# Editing a nanobody against TsaE

The starting design was a 126-residue nanobody modeled against TsaE, a tRNA threonylcarbamoyladenosine biosynthesis protein from Bacteroidota.

Target sequence: MVYEIKSIETLDKFAQSLIEEWGDKRIFALEGPMGAGKTTIINSICRHLQCMDNVSSPTFAIINVYRTKEQGNIYHFDLYRLKNADELLATGALEYFDSGSWCFIEWPEIADNLLPDDTVWIKIRVLEDDTRRLEVQLKAGNCQKTM

Starting nanobody: QVQLQESGGGLVQAGGSLTLSCAVSGLTFSDYYMGWFRQAPGKEREFVAAILSRGGSTYYTDSVKGRFTISRDNAKNTVFLQMNSLKPEDTAVYYCAAISKKPAKAIYSSSGYDYWGQGTQVTVSS

A model of the two together, with the target as the first chain:
Amino acid sequence: MVYEIKSIETLDKFAQSLIEEWGDKRIFALEGPMGAGKTTIINSICRHLQCMDNVSSPTFAIINVYRTKEQGNIYHFDLYRLKNADELLATGALEYFDSGSWCFIEWPEIADNLLPDDTVWIKIRVLEDDTRRLEVQLKAGNCQKTM
Amino acid sequence: QVQLQESGGGLVQAGGSLTLSCAVSGLTFSDYYMGWFRQAPGKEREFVAAILSRGGSTYYTDSVKGRFTISRDNAKNTVFLQMNSLKPEDTAVYYCAAISKKPAKAIYSSSGYDYWGQGTQVTVSS
């Protein structure tokens, strides 16, 4: 599915649509260039989940945990500084994925093999007029090498 | 004493189906992720599928996606592999394996798994 974000109003519509159409899933990977608005998008989604905490990128912490009123915890990952998937494993990432809680992952590419097949992959492109074009699909169609 | 016991293997015609089961004892099943591996003659053991514990998220090697389904029953300490649309290249000994939730190295790597079953033969005839 394809979405476009041009304004705060279309950002709010996207966040609402994502929860309504993809809310049977819990793990969301956001792939996009620096400055694409990944954290801003995650913040909008978190607001629609009634997040009680301020959302910011956990670039150094790797994982932030947010509370919600009735949706349990939200786990927000930023993998930008990681060297490899083994560093993500060392954080205990599989337990977060296995928790049933919402997981939002910025810079997911380095950990693609660790993400479950039911991960929702959001690919963000920044168009020339600053519109964000988001392609949303399940990871399940992707081929990954096993070791 | 930890024991993993596979069953359900056998001979099946191409296009057929089999269900493998693995009964697990001697550990706290909900503390472990479960995997299936297979080894064809003259080949190295390869990852087939894995399932996490609580949330039930799954991983599959590409050659089995859409044909195989891993599942687990935590009340019965059992993991299953439903194999549909079987092909001759699926012929192998299938192993059940358990990996601790902490620390997990790589769920698709055989070297990360703590406990292994004895294996069950699956043979797919053309």

Residues are numbered sequentially along each chain, without an antibody numbering scheme. All structures and outcomes below were computed, not measured.

The nanobody leaned mostly on CDR2. The backbone of its residues 53 to 55 hydrogen-bonded to the target's helical Asp98, while Tyr33 and Leu52 packed alongside. Its residues 57 to 60 followed the target from Leu114 into the loop bearing Pro116 and Asp117, and Tyr108 in CDR3 rested on target Asn113 and Met147. Each mutant was compared with the baseline, the best design up to that point.

## G55K

G55K replaced a CDR2 glycine whose backbone hydrogen-bonded to target Asp98. The modeled complex suggested that the edit loosened binding, and it was dropped. No reliable pose emerged. Although lysine complements an acid, this turn may need glycine's backbone freedom.

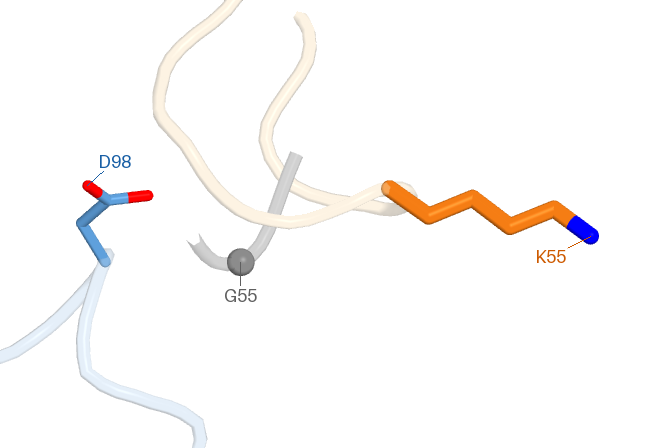
G55K overlaid on the earlier pose near target Asp98, with the old residue gray, the new side chain orange and target residues blue. These views use one predicted model apiece and draw its polar contacts as dashes; the text goes by what most predictions agree on, which may be fewer bonds.

## S53N and K105W

The nanobody's Ser53 bonded through its backbone to target Asp98, and Lys105 in CDR3 grazed target Leu89. With S53N and K105W introduced, the predicted complex was much weaker, so neither was kept. The mutant could not be placed confidently; either larger side chain might have crowded the interface.

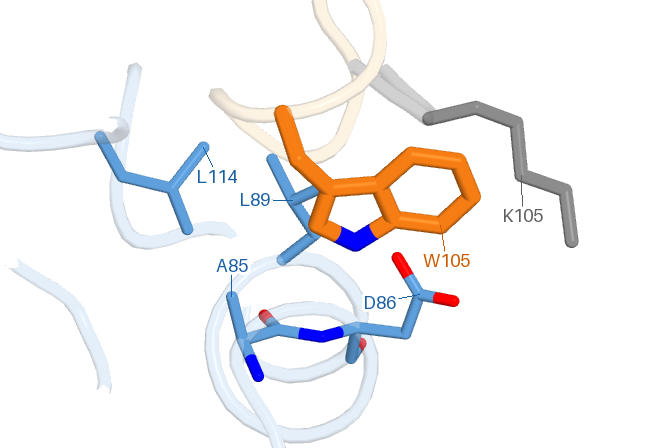
K105W overlaid on the earlier pose near target Asp86, Leu89 and Leu114.

## L52S and S53N

Here S53N was paired with L52S, which shortened a CDR2 leucine lying against target Phe97 and Asp98. Predicted binding fell sharply, and the baseline stayed. The pose became uncertain. Serine offers little nonpolar surface to a phenylalanine, though the accompanying asparagine could equally have been responsible.

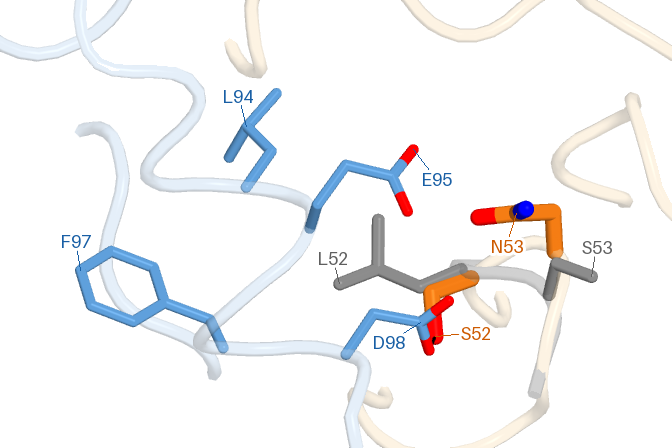
L52S and S53N beside target Leu94, Phe97 and Asp98.

## Y33R and K102R

Tyr33 in CDR1 packed against target Leu94 and Asp98, while Lys102 in CDR3 brushed target Glu95. Y33R and K102R severely undermined the computed interaction and were discarded. No dependable pose remained. Trading an aromatic ring for a charge beside leucine seems the likelier problem, but neither edit was tested alone.

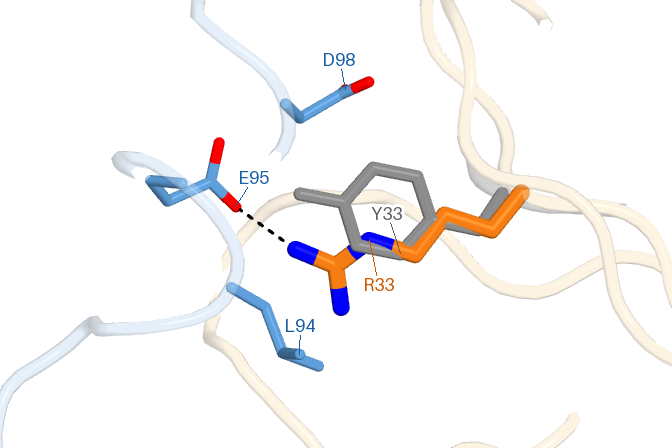
Y33R near target Leu94, Glu95 and Asp98.

## R54H

R54H changed a CDR2 arginine that lay against target Asp98 and bonded to it through the backbone. Judged against the baseline, the mutant's predicted hold was firmer, and it became the new baseline. His54 kept the backbone bond. Arginine had formed no salt bridge, so its charge may have been dispensable, but the contacts did not explain the gain.

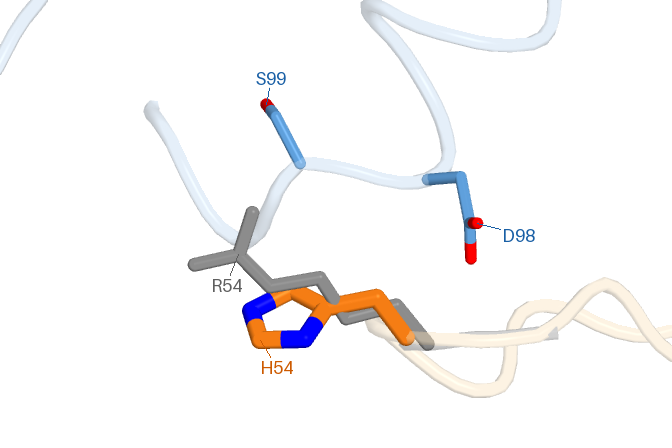
R54H beside target Asp98 and Ser99.

## G55R and A106L

G55R revisited the glycine bonded to target Asp98, and A106L enlarged a CDR3 alanine at the edge of target Leu89. The model suggested far looser binding, and both were dropped.

Arg55 formed a salt bridge with target Asp118 and packed on Asp98 and Gly100, but lost the backbone-to-backbone bond. Leu106 found no lasting contact. Although the nanobody's Tyr108 gained a bond to the target's Asn113 backbone, its Leu52 left Phe97, Ala104 left Leu89, and Lys101 lost a salt bridge with Asp98. As with G55K, a side chain at 55 may have disturbed the turn.

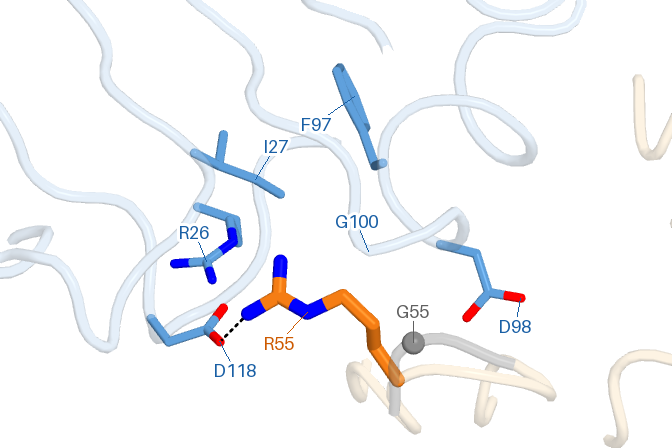
G55R among target Phe97, Asp98, Gly100 and Asp118.

## K105R and A106P

In CDR3, Lys105 skimmed target Leu89 and Leu94, and Ala106 skimmed Leu89. When K105R and A106P were introduced, the predicted complex was tighter, and both were carried forward. Arg105 remained peripheral, whereas Pro106 packed against Leu89. Proline may have added nonpolar contact or steadied the loop, though its share cannot be separated from arginine's.

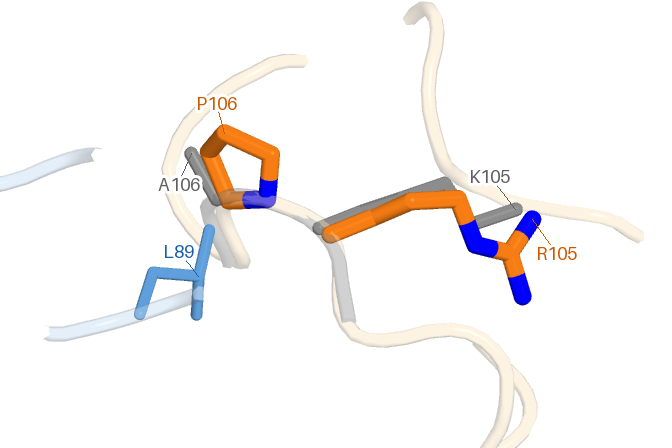
K105R and A106P near target Leu89.

## K102H and A104Y

The nanobody's Lys102 only just reached target Glu95, while Ala104 sat against target Leu89. After K102H and A104Y, predicted binding was reduced, and the pair was set aside. His102 packed on Glu95 and hydrogen-bonded to it, but Tyr104 made only glancing contact with Leu89. The lost packing or positive charge may have outweighed the new bond.

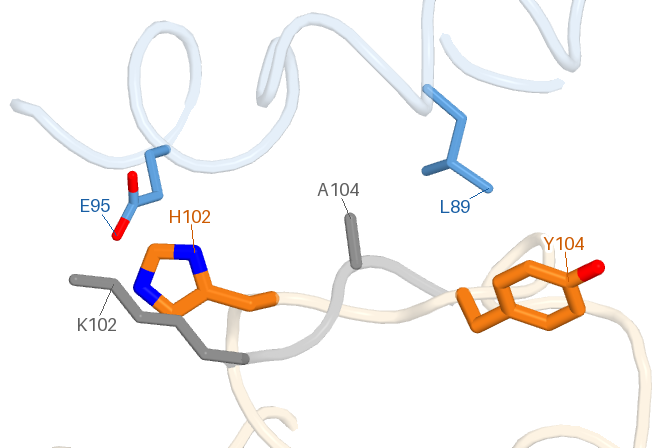
K102H and A104Y near target Glu95 and Leu89.

## L52H and T58Y

In CDR2, Leu52 covered target Phe97 and Asp98, and Thr58 paired backbones with target Asp117. L52H and T58Y greatly weakened the modeled interaction and were not retained. The model settled on no clear pose. A polar ring may fit leucine's place poorly, although tyrosine's bulk could also have interfered.

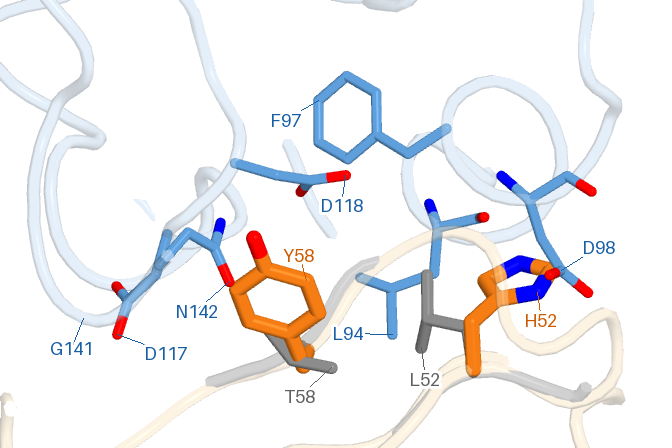
L52H and T58Y overlaid on the earlier pose near target Phe97, Asp98, Asp117 and Asp118.

## S53K and S57N

In this baseline, the nanobody's Ser53 bonded to target Asp98 through both backbone and side chain, and Ser57 touched target Pro116. The S53K and S57N mutant's predicted hold was far looser, so the baseline stood. Its placement was unreliable, perhaps because these close-set positions had little room for longer side chains.

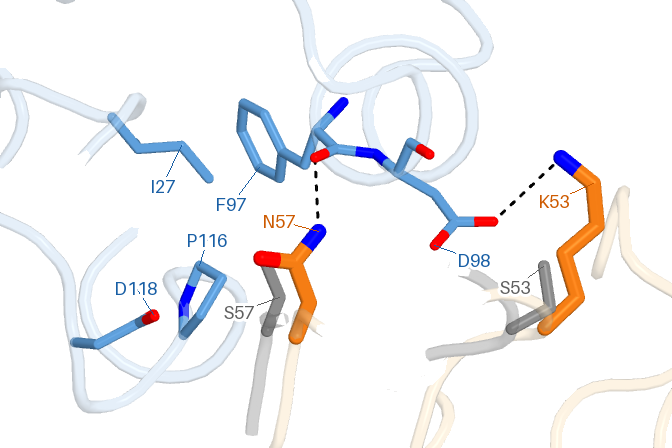
S53K and S57N near target Phe97, Asp98 and Pro116.

## H54N and K101Q

Both edits involved target Asp98: His54 in CDR2 now packed against it besides making a backbone bond, and Lys101 in CDR3 formed a salt bridge with it. The modeled complex suggested that H54N and K101Q loosened binding greatly, and both were dropped.

Asn54 kept only the backbone bond, and Gln101 merely brushed target Leu89, Leu94 and Glu95. The nanobody's Tyr33 gained a bond to the Leu94 backbone, apparently too little to offset the lost packing and charge pairing.

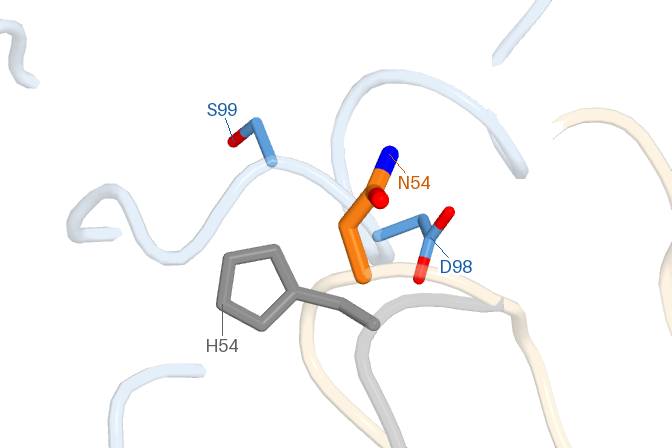
H54N beside target Asp98 and Ser99.

## L52A and S53F

L52A trimmed the CDR2 leucine on target Phe97 and Asp98, while S53F put a ring in place of the serine bonded to Asp98. With both introduced, the computed complex was much weaker, and neither was kept. No trustworthy pose resulted. Moving bulk one position along probably could not replace leucine's packing or serine's hydroxyl.

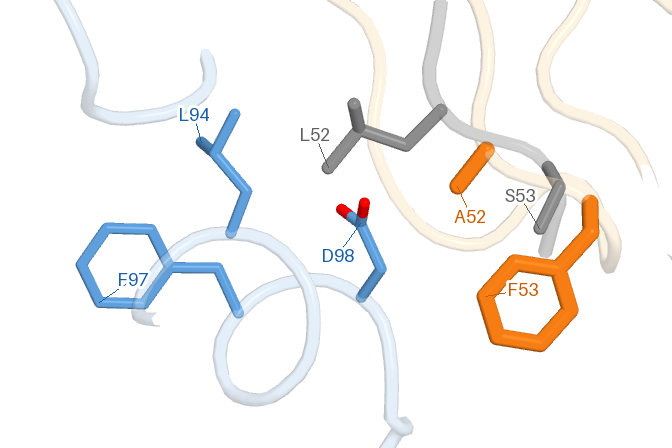
L52A and S53F near target Leu94, Phe97 and Asp98.

## G56N and Y59L

In CDR2, Gly56 grazed target Asp118. Tyr59 lay across target Leu114, Leu115 and Pro116 and hydrogen-bonded to the Leu114 backbone. Predicted binding after G56N and Y59L was greatly reduced, and the baseline remained. The pose was unresolved. Leucine lacks tyrosine's flat face and hydroxyl, and asparagine may also have strained the turn.

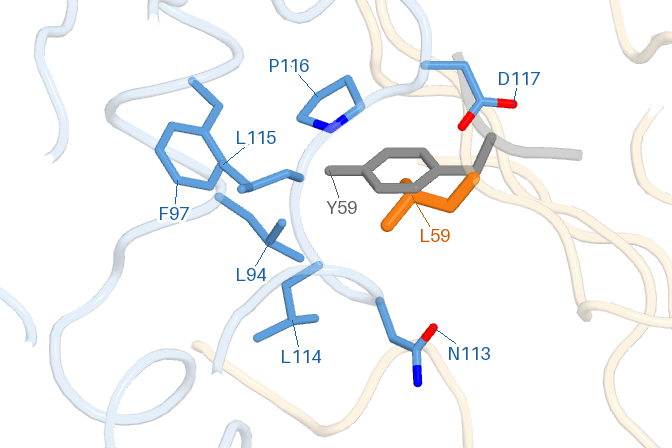
Y59L beside target Leu114, Leu115 and Pro116.

## Y108F

Y108F removed the hydroxyl from a CDR3 tyrosine that packed on and hydrogen-bonded to target Asn113. The edit undermined the predicted interaction and was dropped. Phe108 packed on target Asn113 and Leu114, and the nanobody's Ile107 reached target Leu94, but the hydrogen bond was gone. This single edit suggests that the hydroxyl was worth more than the added nonpolar contact.

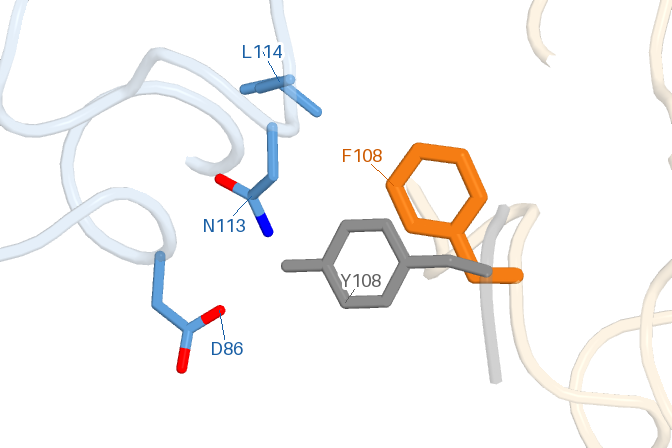
Y108F near target Asn113 and Leu114.

## S57T and Y59F

S57T added a methyl group to the CDR2 serine on target Pro116, and Y59F removed the hydroxyl from the tyrosine bonded to target Leu114. Against the baseline, the mutant's modeled hold was much looser, and it was discarded.

Both residues kept their packing, but the Leu114 bond vanished. The nanobody's His54 gained bonds to target Asp98 and its Tyr108 reached Leu114, while its Leu52–Phe97 packing, Lys101–Asp98 salt bridge and Tyr108–Asn113 bond were lost. Either small edit may have shifted the whole interface.

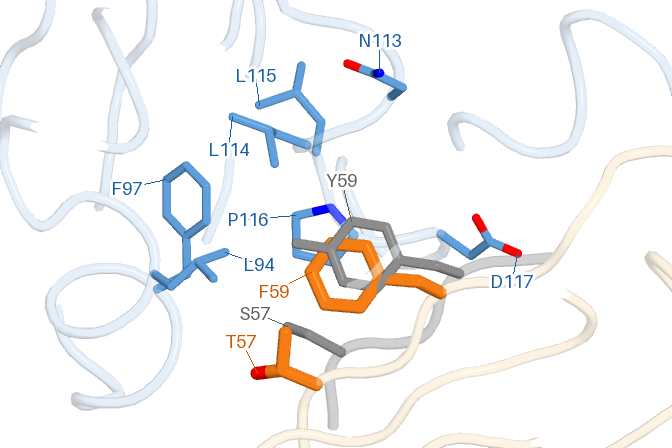
S57T and Y59F near target Leu114, Leu115 and Pro116.

## S57D

S57D placed an acid at the CDR2 position touching target Pro116. The model suggested that binding loosened drastically, so the serine stayed. The mutant had no convincing pose. Every substitute tried here was larger than serine, so crowding is plausible, and the target's nearby Asp98 and Asp118 may have added repulsion.

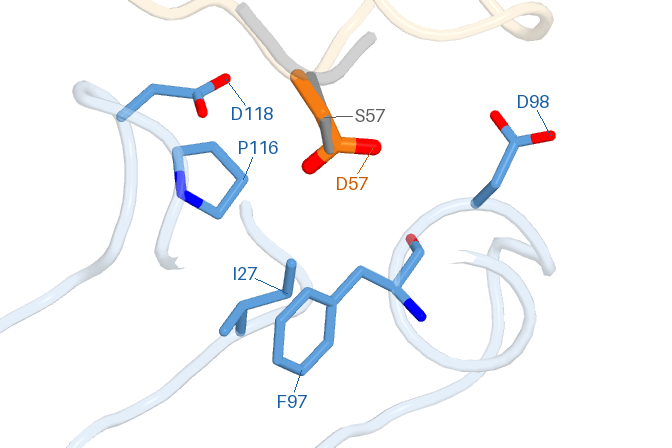
S57D among target Phe97, Asp98, Pro116 and Asp118.

## T58R and P106G

The nanobody's Thr58 paired backbones with target Asp117, and its Pro106 rested on target Leu89. When T58R and P106G were introduced, the predicted complex was tighter, and this mutant became the baseline.

Arg58 preserved the backbone pairing and added packing, a backbone hydrogen bond and a salt bridge with target Asp118. Gly106 only grazed Leu89, the nanobody's Ala104 lost its packing there, and its Tyr108 bond moved to the backbone of target Asn113. Charge complementarity with the acidic loop is a plausible explanation, though glycine may have contributed.

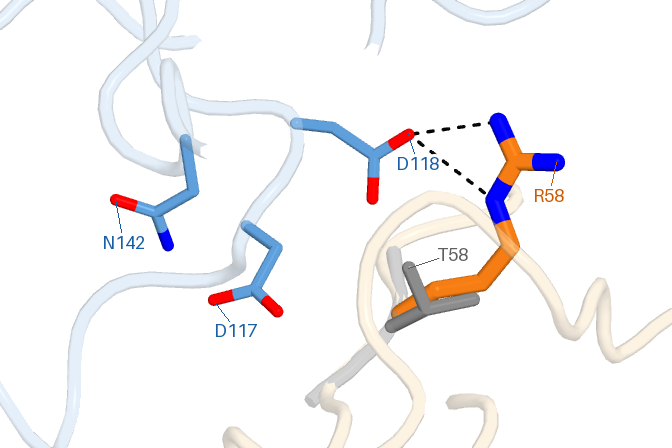
T58R near target Asp117 and Asp118.

## S53H and S57L

In CDR2, Ser53 bonded to target Asp98, while Ser57 touched target Pro116 and now also bonded to the Phe97 backbone. Predicted binding after S53H and S57L dropped steeply, and the baseline was retained. No confident placement was found, consistent with both positions preferring a compact hydroxyl side chain.

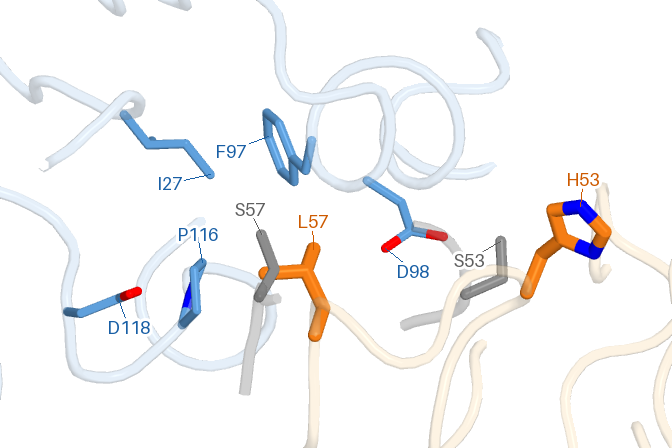
S53H and S57L near target Phe97, Asp98 and Pro116.

## The final design

The best design carried R54H, T58R, K105R and A106G, the last reached by way of proline. It was predicted to bind far better than the start, with a confidently modeled interface.

Final nanobody: QVQLQESGGGLVQAGGSLTLSCAVSGLTFSDYYMGWFRQAPGKEREFVAAILSHGGSRYYTDSVKGRFTISRDNAKNTVFLQMNSLKPEDTAVYYCAAISKKPARGIYSSSGYDYWGQGTQVTVSS

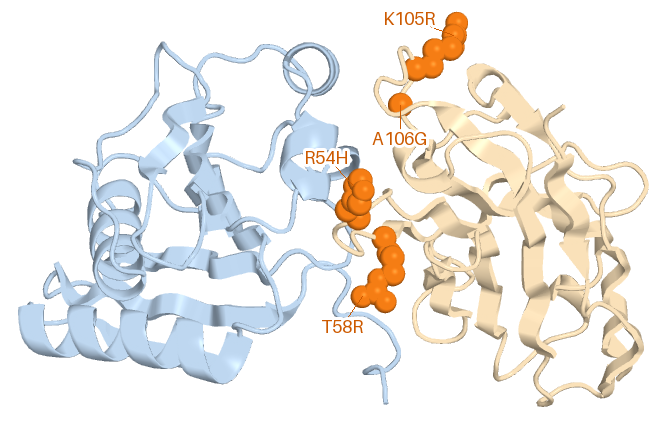
The whole final complex, with the target pale blue, the nanobody pale orange and the changed side chains as orange spheres.

## What the predictions favor

The predictions favored a binder whose CDR2 fits closely around target Asp98 and continues along Leu114 to Asp118. That meant leucine at nanobody position 52 against target Phe97, small hydrogen-bonding serines at 53 and 57, glycine at 55, and histidine over arginine at 54. Tyrosines supplied packing at 33, and both packing and hydrogen bonds at 59 and 108. The evidence was most direct for 54, 55, 57 and 108, which were each edited alone.

The target's acidic loop appeared to suit well-placed positive charge: the nanobody's Arg58 paired with Asp118 and its framework Lys65 with Asp117, although Lys65 also lay near the like-charged target Lys139. Framework Tyr60 added a backbone bond to Asp117. In CDR3, Lys102 and Pro103 packed on target Glu95 and Leu94, while packing on Leu89 seemed dispensable.

The models argued against enlarging nanobody positions 53, 55 or 57, putting an acid at 57, replacing Leu52 with a small or polar residue, and removing the hydroxyls of Tyr59 or Tyr108. New salt bridges and hydrogen bonds did not guarantee better predicted binding when the existing fit was disturbed.